The target was a DUF3883 domain-containing protein from Priestia megaterium.

Target sequence: MGFNGEILVLNCEKQDLINHGRPDLAEQVVHTSVIEGDGAGFNTLSFTPHGEPKFIEVKTTTGGKGTPFTMTLNEVAFSEIHANHYYLYRLYNYNRIMNSGELYILEGDISRERELLATQFRVY

Starting nanobody (VHH), numbered sequentially along the chain: QVQLVESGGGLVQPRGSLRLSCAASGFTFTNAIMSWYRQAPGKEREMVSTIILKKDSTNYSDSVKGRFTISRDNAKNTVYLHMNSLKPEDTAVYYCNAVIRNEEPWGQGTQVTVSS

Structure prediction before any mutation:
């Protein structure tokens, strides 16, 4: 589910760049983080039509627009540090058979955009 | 400490060439996305060129494509901007930027002036 939703977004990003006359950038859109340390904080690298990097985290649900989603602390921290480049794409009403869905986008520091509730803890 | 240090700016005649350097320290160089931006007087900062060091992928703004080349030297932790066929409209302060896991450092900038 999540992986197929990520590929859908990746293909849409490529097509948008082609439509803006930047097929060179579309060729460089990749699904894997290229600035990895452990827990990179996003899953898709794309570009604005002017060539600036877009760091996209895709969160997919078969539920409606208001369905809550989770983020790791690394993802939240990444959005804060790189707010000028960070985009969270929420793919909702996702249909697994058709590989289709509806999208809203949160830009920038996610902690400013939404209320966060801690739900998981790692115990050592 | 993470640091970016630009050099190589100066005064150059139209159709001339310059090479800018951005020496990086304090992070794993190949894990970064490195970019050159520029800001002309009275204008917004604009992206000039970007290199994704892990994949050796490069892109350029339309205004510099075919004239500027971004490159790197991993042994020196340095990114270059090779500027050819310079025009008066290339006059700006040029900034080096890196996107790394925990920071987004900027250099102090280096002035490039192409005489009219």
């Amino acid at each position: 589910m999540g992986f197929n939703g990520e590929i859908l977004v990746l293909n849409c990003e490529k097509q948008d760049l082609i439509n803006h006359g930047r097929p060179d950038l579309a060729e460089q859109v990749v699904h894997t983080s290229v600035i990895e340390g452990d827990g990179a904080g996003f899953n898709t690298l794309s570009f604005t039509p002017h060539g600036e990097p877009k760091f996209i985290e895709v969160k997919t649900t078969t539920g409606g627009k208001g369905t809550p989603f989770t983020m790791t602390l690394n993802e939240v921290a990444f959005s804060e540090i790189h707010a000028n480049h960070y985009y969270l794409y929420r793919l909702y009403n996702y249909n697994r058979i058709m590989n289709s869905g509806e999208l809203y986008i949160l830009e920038g520091d996610i902690s400013r955009e939404r209320e966060l509730l801690a739900t998981q803890f790692r115990v050592y | 400490q993470v640091q970016l240090v630009e050099s190589g700016g100066g005064l150059v005649q139209p159709r001339g060439s310059l090479r800018l350097s951005c020496a990086a320290s304090g992070f794993t160089f190949t894990n970064a996305i490195m970019s050159w931006y520029r800001q002309a007087p009275g204008k917004e900062r604009e992206m000039v060129s970007t290199i994704i060091l892990k994949k050796d992928s490069t892109n350029y703004s339309d205004s510099v494509k075919g004239r500027f080349t971004i490159s790197r030297d991993n042994a020196k932790n340095t990114v270059y901007l090779h500027m050819n066929s310079l025009k008066p409209e290339d006059t700006a302060v040029y900034y080096c930027n890196a996107v790394i896991r925990n920071e987004e450092p900027w250099g102090q900038g280096t002035q490039v002036t192409v005489s009219s």

All structures and outcomes described here were predicted computationally, and none was measured in an experiment.

## N31T

The mutation N31T replaced a CDR1 asparagine that only grazed target V34, I35 and E36. Computed binding was essentially unchanged from that of the parent, the best design so far and here the starting nanobody. The threonine packed against target E36, and binder E104 gained packing on target H82, but neither brought an evident advantage. N31 was retained.

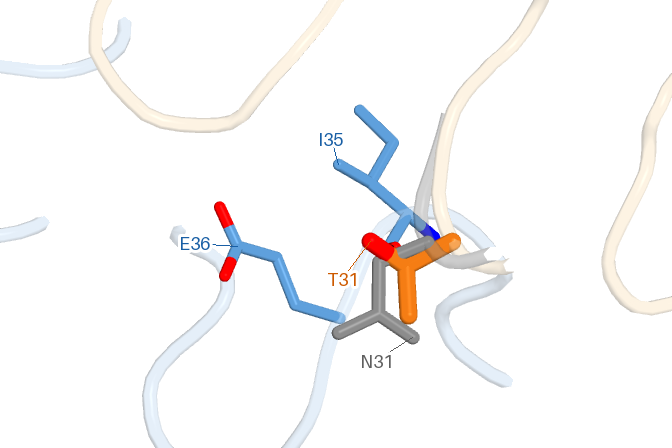
N31T beside target I35 and E36, with the old side chain in gray, the new one in orange and target residues in blue. In every panel, a dashed line is a polar contact in that particular model; a bond that most other predictions lack is treated as absent in the text.

## I33L

I33L altered a CDR1 isoleucine that lay against target V34, I35 and F55. The variant scored level with the parent and was not kept. Leucine still touched F55 but exchanged V34 and I35 for target L45 and P53. Elsewhere, binder D62 formed a salt bridge with target R22, while binder K54 left target V34. This largely hydrophobic patch appeared to accommodate either isomer.

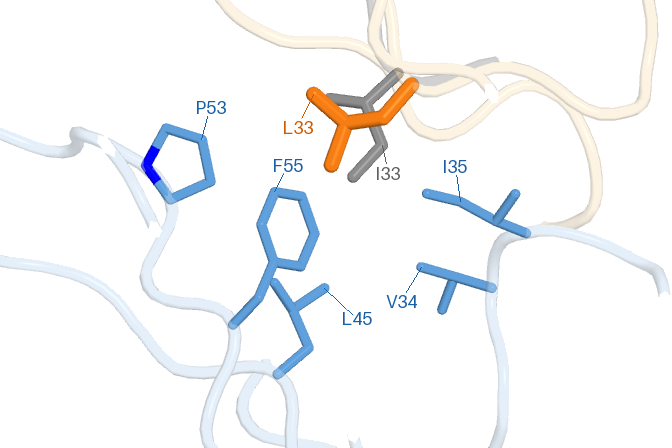
I33L with target V34, I35, L45, P53 and F55.

## I100F

In CDR3, I100F changed a residue whose backbone was hydrogen-bonded to target H82. The modelled interface neither improved nor deteriorated. Phenylalanine preserved the bond, as might be expected of a main-chain interaction, and binder I33 picked up a contact with target L45. The parent stayed in place.

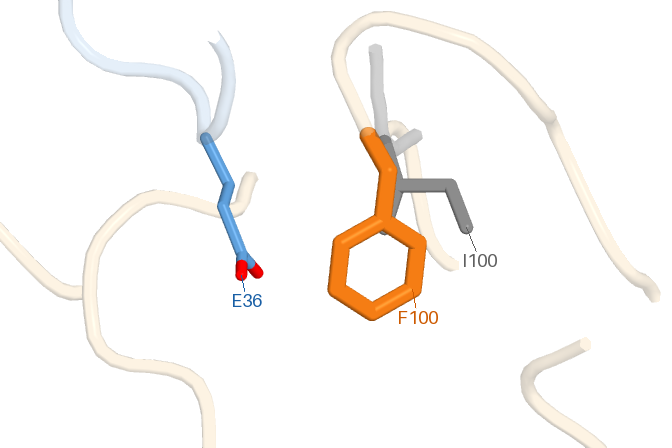
I100F shown with target E36.

## R101K

R101K replaced a CDR3 arginine that formed hydrogen bonds with target N74 and the backbone of G39, and through its own backbone with H82. The variant was predicted to bind about as well as the parent. Lysine kept the H82 bond and packed on target E36 in place of the other interactions. Another long, cationic side chain apparently sufficed, though it was not adopted.

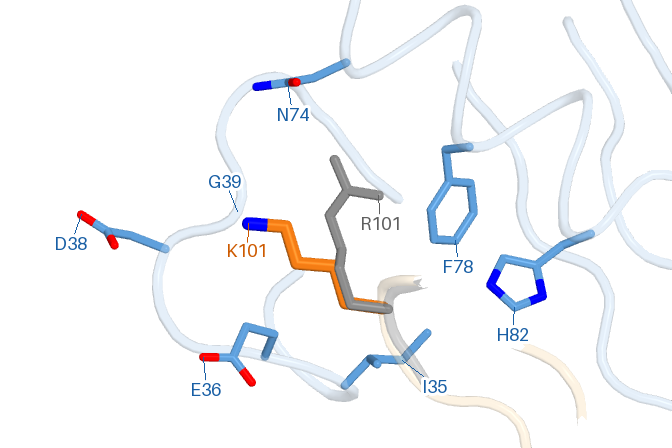
R101K among target E36, G39, N74, H82 and their neighbors.

## I52Y

I52Y introduced tyrosine in CDR2, where isoleucine had rested on target V34, L45 and F47. The modelled interface deteriorated, and the mutation was discarded. The nanobody shifted, with Y52 lying against target L25, F47 and G51 and hydrogen-bonding to the G51 backbone. Binder S57 and N59 also gained hydrogen bonds, but binder I33 lost target V34, I35 and F55. The larger ring probably did not fit the original site, and the new polar contacts seemingly could not repay the lost hydrophobic packing.

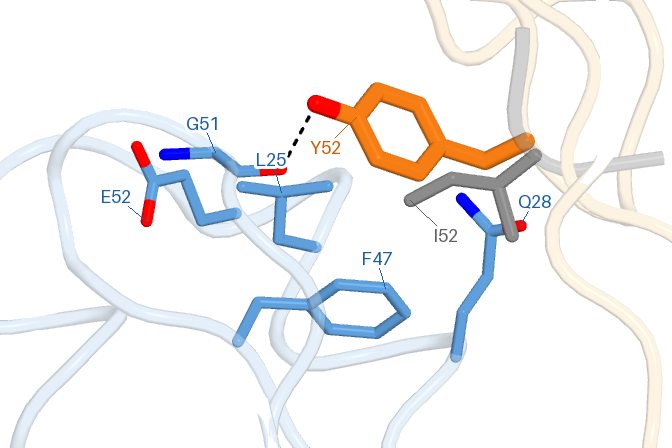
I52Y with target L25, Q28, F47, G51 and E52, the old binder superimposed on the new pose.

## E104T

The CDR3 glutamate changed by E104T was hydrogen-bonded to target H82 and H85. This variant scored far below the parent and was dropped. It could not be placed reliably on the target, so its contacts were unknown. Threonine is shorter and uncharged, and plausibly could not reproduce the carboxylate's interaction with the histidines.

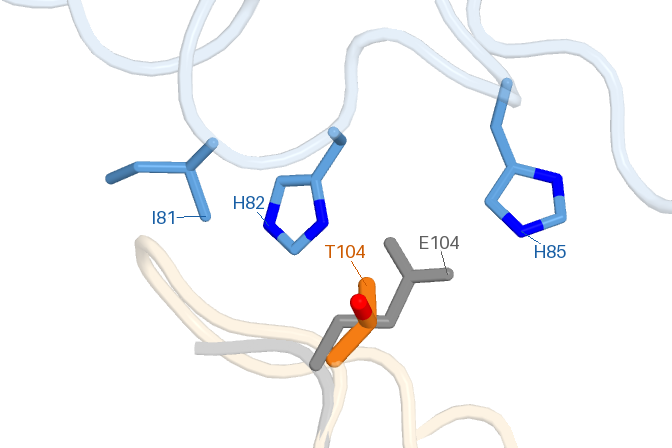
E104T near target I81, H82 and H85, with the variant superimposed on the parent's pose.

## V99Y

V99Y enlarged a CDR3 valine that packed against target F55 and H82. The mutation was predicted to boost binding, and the variant became the parent. Tyrosine spanned target P53, F55 and H85, while binder I33 reached target L45 and binder S57 and N59 hydrogen-bonded to target Q28. Some interactions were lost, including the bonds from the binder R101 backbone to target H82 and from binder E104 to target H85. The broad ring likely covered this surface of proline and aromatic side chains better than valine could.

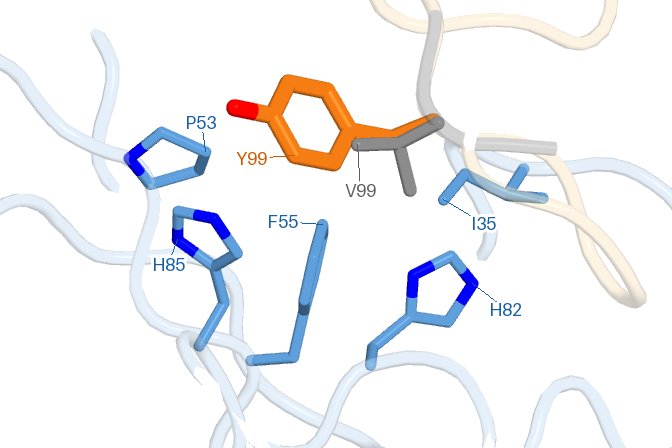
V99Y with target I35, P53, F55, H82 and H85.

## Y99P/I100D/R101K

Y99P/I100D/R101K changed consecutive CDR3 residues. In the parent, Y99 contacted target P53, F55 and H85, the I100 backbone bonded to H82, and R101 bonded to N74. Computed binding went down sharply, and the variant was rejected. No dependable binding mode emerged. Proline removed the aromatic ring and restricted the backbone, while aspartate put a charge at a hydrophobic position. Either could have disturbed the loop, but the individual effects were not separable.

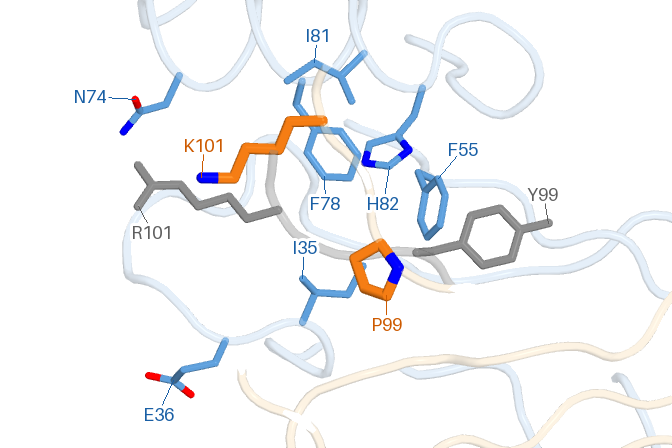
Y99P and R101K near target E36, F55, N74 and H82, with the variant superimposed on the parent's pose.

## S57D/Y99V/R101G

S57D/Y99V/R101G combined a CDR2 mutation with two in CDR3. S57 had been hydrogen-bonded to target Q28 and R101 to N74, while Y99 lay on P53, F55 and H85. The combination was predicted to bind worse and was not carried forward. D57 packed on Q28, V99 returned to F55 and H82, and G101 made a backbone bond to H82. Binder K54 gained contact with target I35, but binder I33 lost V34 and I35, and binder N31 lost E36. Giving up the previously favorable tyrosine probably contributed, although this variant alone could not apportion the loss.

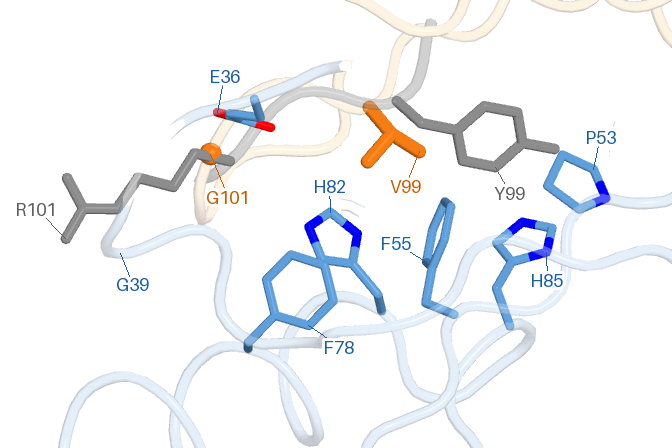
Y99V and R101G with target E36, G39, P53, F55, F78, H82 and H85.

## S57D

S57D was next made alone, replacing the CDR2 serine that hydrogen-bonded to target Q28. Computed binding went up, making this variant the new parent. Aspartate packed against Q28 without the hydrogen bond, a change that did not explain the gain. The result did suggest that the preceding variant had suffered from its CDR3 mutations.

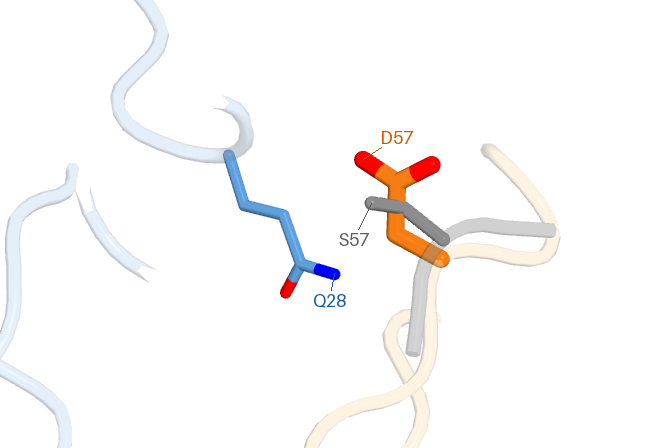
S57D next to target Q28.

## E104K

E104K reversed the charge of the CDR3 glutamate, which in this parent both packed against target H82 and hydrogen-bonded to it. The mutation was predicted to diminish binding severely, and E104 was retained. As with threonine, the position of the nanobody became uncertain. Lysine has ample length but cannot accept a hydrogen bond through its charged amine, so the two results together pointed to a need for the carboxylate.

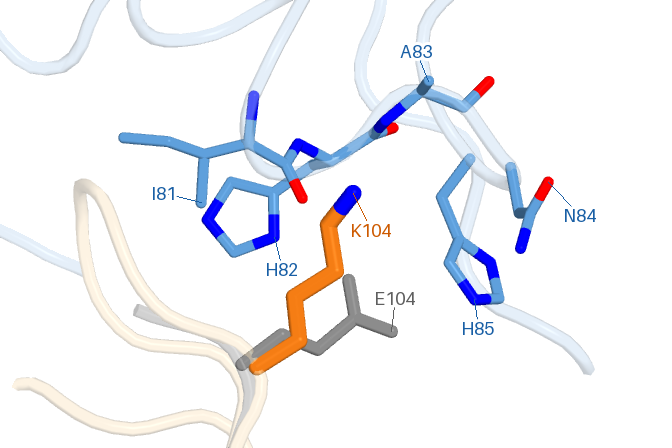
E104K beside target I81 through H85, with the variant superimposed on the parent's pose.

## R101G

R101G removed the side chain of the CDR3 arginine, which now packed against target E36. The variant scored below the parent and was set aside. Glycine made only glancing contact with target I35, E36, F78 and H82, and binder Y99 lost its packing on H82. Since lysine had been tolerated earlier, a long cationic side chain may have suited this acidic region, or glycine may have made the loop too flexible.

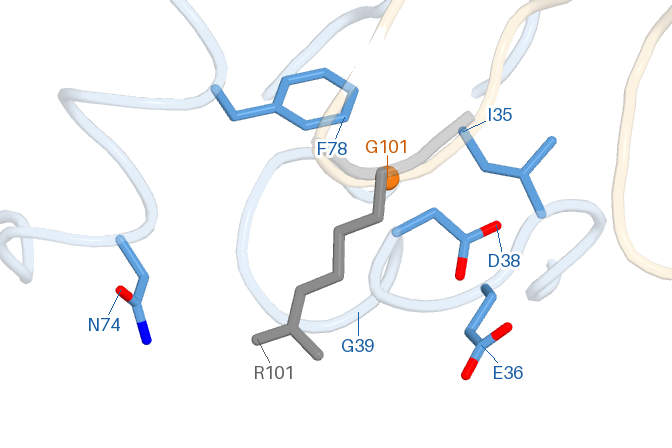
R101G with target I35, E36, D38, G39, N74 and F78.

## F29I/I100L/E103G

F29I/I100L/E103G altered CDR1 and CDR3. F29 had no persistent contact with the target, I100 bonded through its backbone to target H82, and E103 only brushed I81 and H82. The modelled interface improved, and all three mutations passed into the parent. Contacts at these positions were unchanged, but binder N31 gained a hydrogen bond to target E36 and binder I52 gained packing on target F47. The benefit may have arisen indirectly from loop shape and could not be assigned to any one mutation.

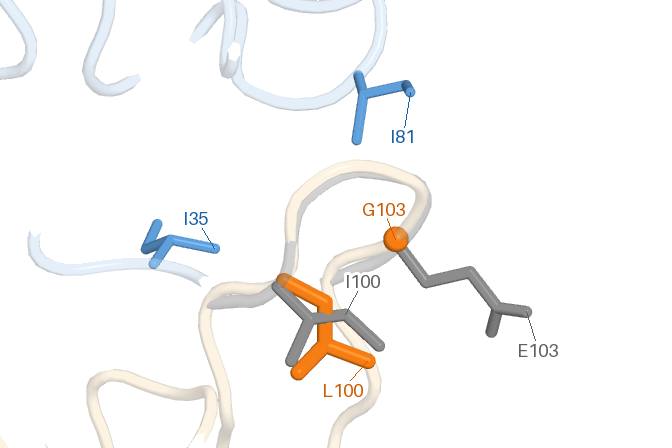
I100L and E103G with target I35 and I81.

## L100F

L100F placed an aromatic ring on the CDR3 leucine position, whose backbone bonded to target H82. Computed binding fell, so leucine was kept. The backbone bond persisted and binder R101 gained a hydrogen bond to target N74, leaving the decline unexplained by the contacts. Phenylalanine had matched isoleucine in the starting design, so either leucine suited the position better than both or the intervening mutations had changed its preference.

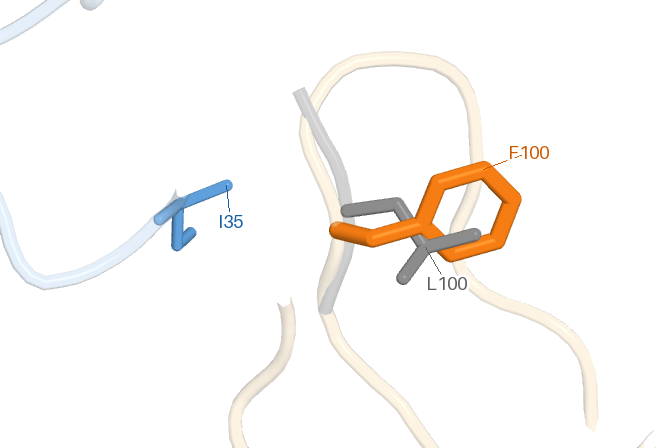
L100F shown with target I35.

## K54R

K54R exchanged basic residues at a CDR2 position that packed against target V34. Predicted binding held steady. Arginine kept that contact, extended onto target I35 and hydrogen-bonded to its backbone. These additions brought no clear benefit, perhaps because such a bond competes with water, and K54 remained.

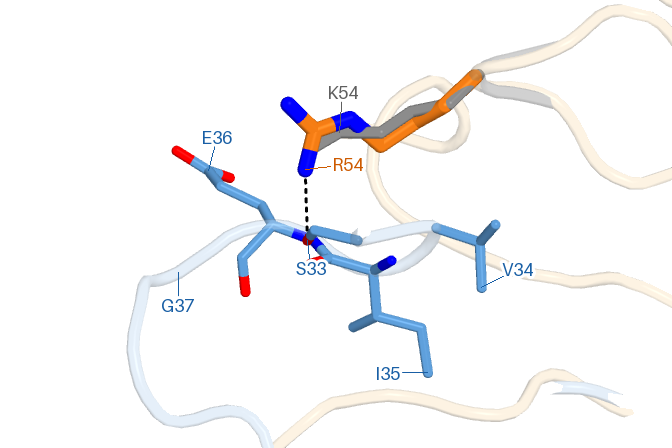
K54R along target S33, V34, I35, E36 and G37.

## Y99F

Y99F removed the hydroxyl from the CDR3 tyrosine, which now packed on target P53, F55, H82 and H85 and hydrogen-bonded to H85. The variant scored on a par with the parent and did not replace it. Phenylalanine preserved all the packing without the hydrogen bond, while framework residue Y37 of the binder bonded to target E52. The ring therefore appeared to supply most of the advantage over valine.

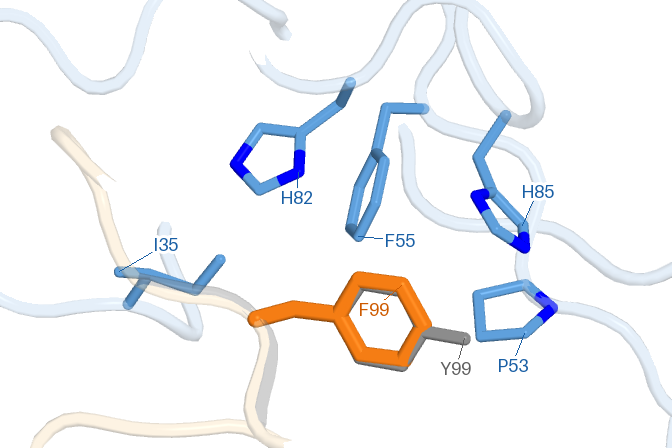
Y99F with target I35, P53, F55, H82 and H85.

## K55S

K55S shortened a CDR2 lysine that lay against target V30 and V34. The mutation had no appreciable effect on computed binding and was not kept. Serine made no lasting contact with the target, and binder I52 lost its packing on target F47. Both interactions seemed dispensable in this setting.

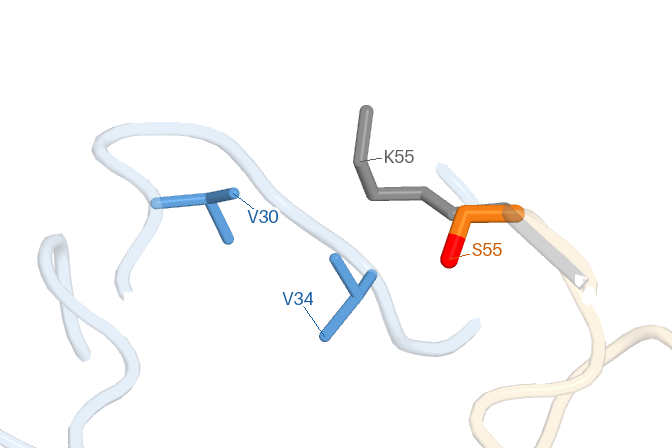
K55S near target V30 and V34.

## L100H

L100H put histidine in place of the CDR3 leucine that bonded through its backbone to target H82. The variant was predicted to bind much worse and was discarded. The backbone bond again survived, but binder N31 lost its hydrogen bond to target E36, a modest change for so large a decline. Given the phenylalanine results, ring shape may have been unhelpful and polarity more damaging still, possibly through the conformation of the loop.

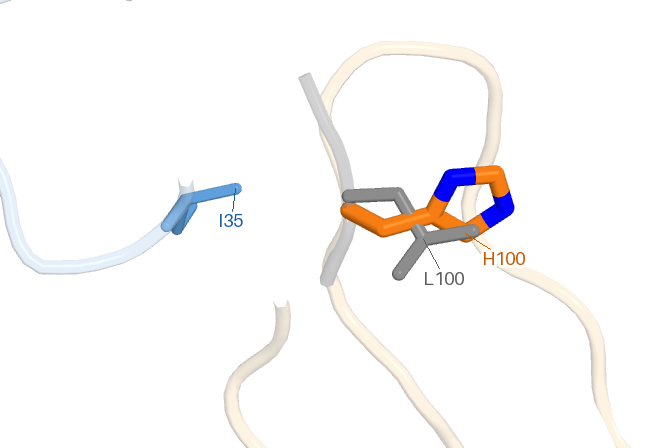
L100H shown with target I35.

## Final design and target preferences

The best design carried F29I/S57D/V99Y/I100L/E103G. It scored far above the starting nanobody, and its interface was predicted with confidence.

Final sequence: QVQLVESGGGLVQPRGSLRLSCAASGFTITNAIMSWYRQAPGKEREMVSTIILKKDDTNYSDSVKGRFTISRDNAKNTVYLHMNSLKPEDTAVYYCNAYLRNGEPWGQGTQVTVSS

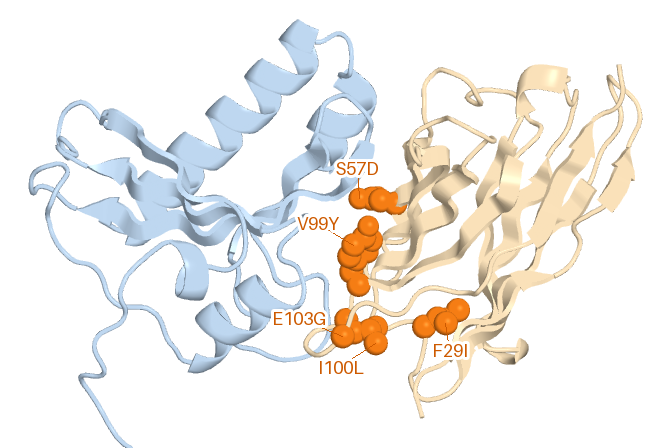
The final complex, with the target in pale blue, the binder in pale orange and side chains that differ from the start as orange spheres.

The predictions favored a CDR3 fitted to target P53, F55, H82 and H85. This called for an aromatic ring at binder position 99, either tyrosine or phenylalanine, and glutamate at 104 to engage H82. Position 100 bonded to H82 through its backbone, yet leucine was preferred there to phenylalanine and especially to histidine. Position 101 accepted arginine or lysine.

The hydrophobic surface around target V34, I35, L45, F47 and F55 was matched by aliphatic side chains, with isoleucine or leucine at binder position 33 and isoleucine at 52. Aspartate was favored over serine at 57, beside target Q28. Positions 31, 54 and 55 tolerated the replacements tried. Binder T58 and N59 bonded to target Q28, the Y60 backbone to R22, and K65 formed a salt bridge with D24, although these positions were never varied.

The models argued against threonine or lysine at 104, tyrosine at 52, rings at 100, glycine at 101 and the combination Y99P/I100D/R101K. Additional hydrogen bonds did not by themselves ensure better predicted binding, which appeared to depend more on preserving the hydrophobic packing and the fit of CDR3 against the target histidines.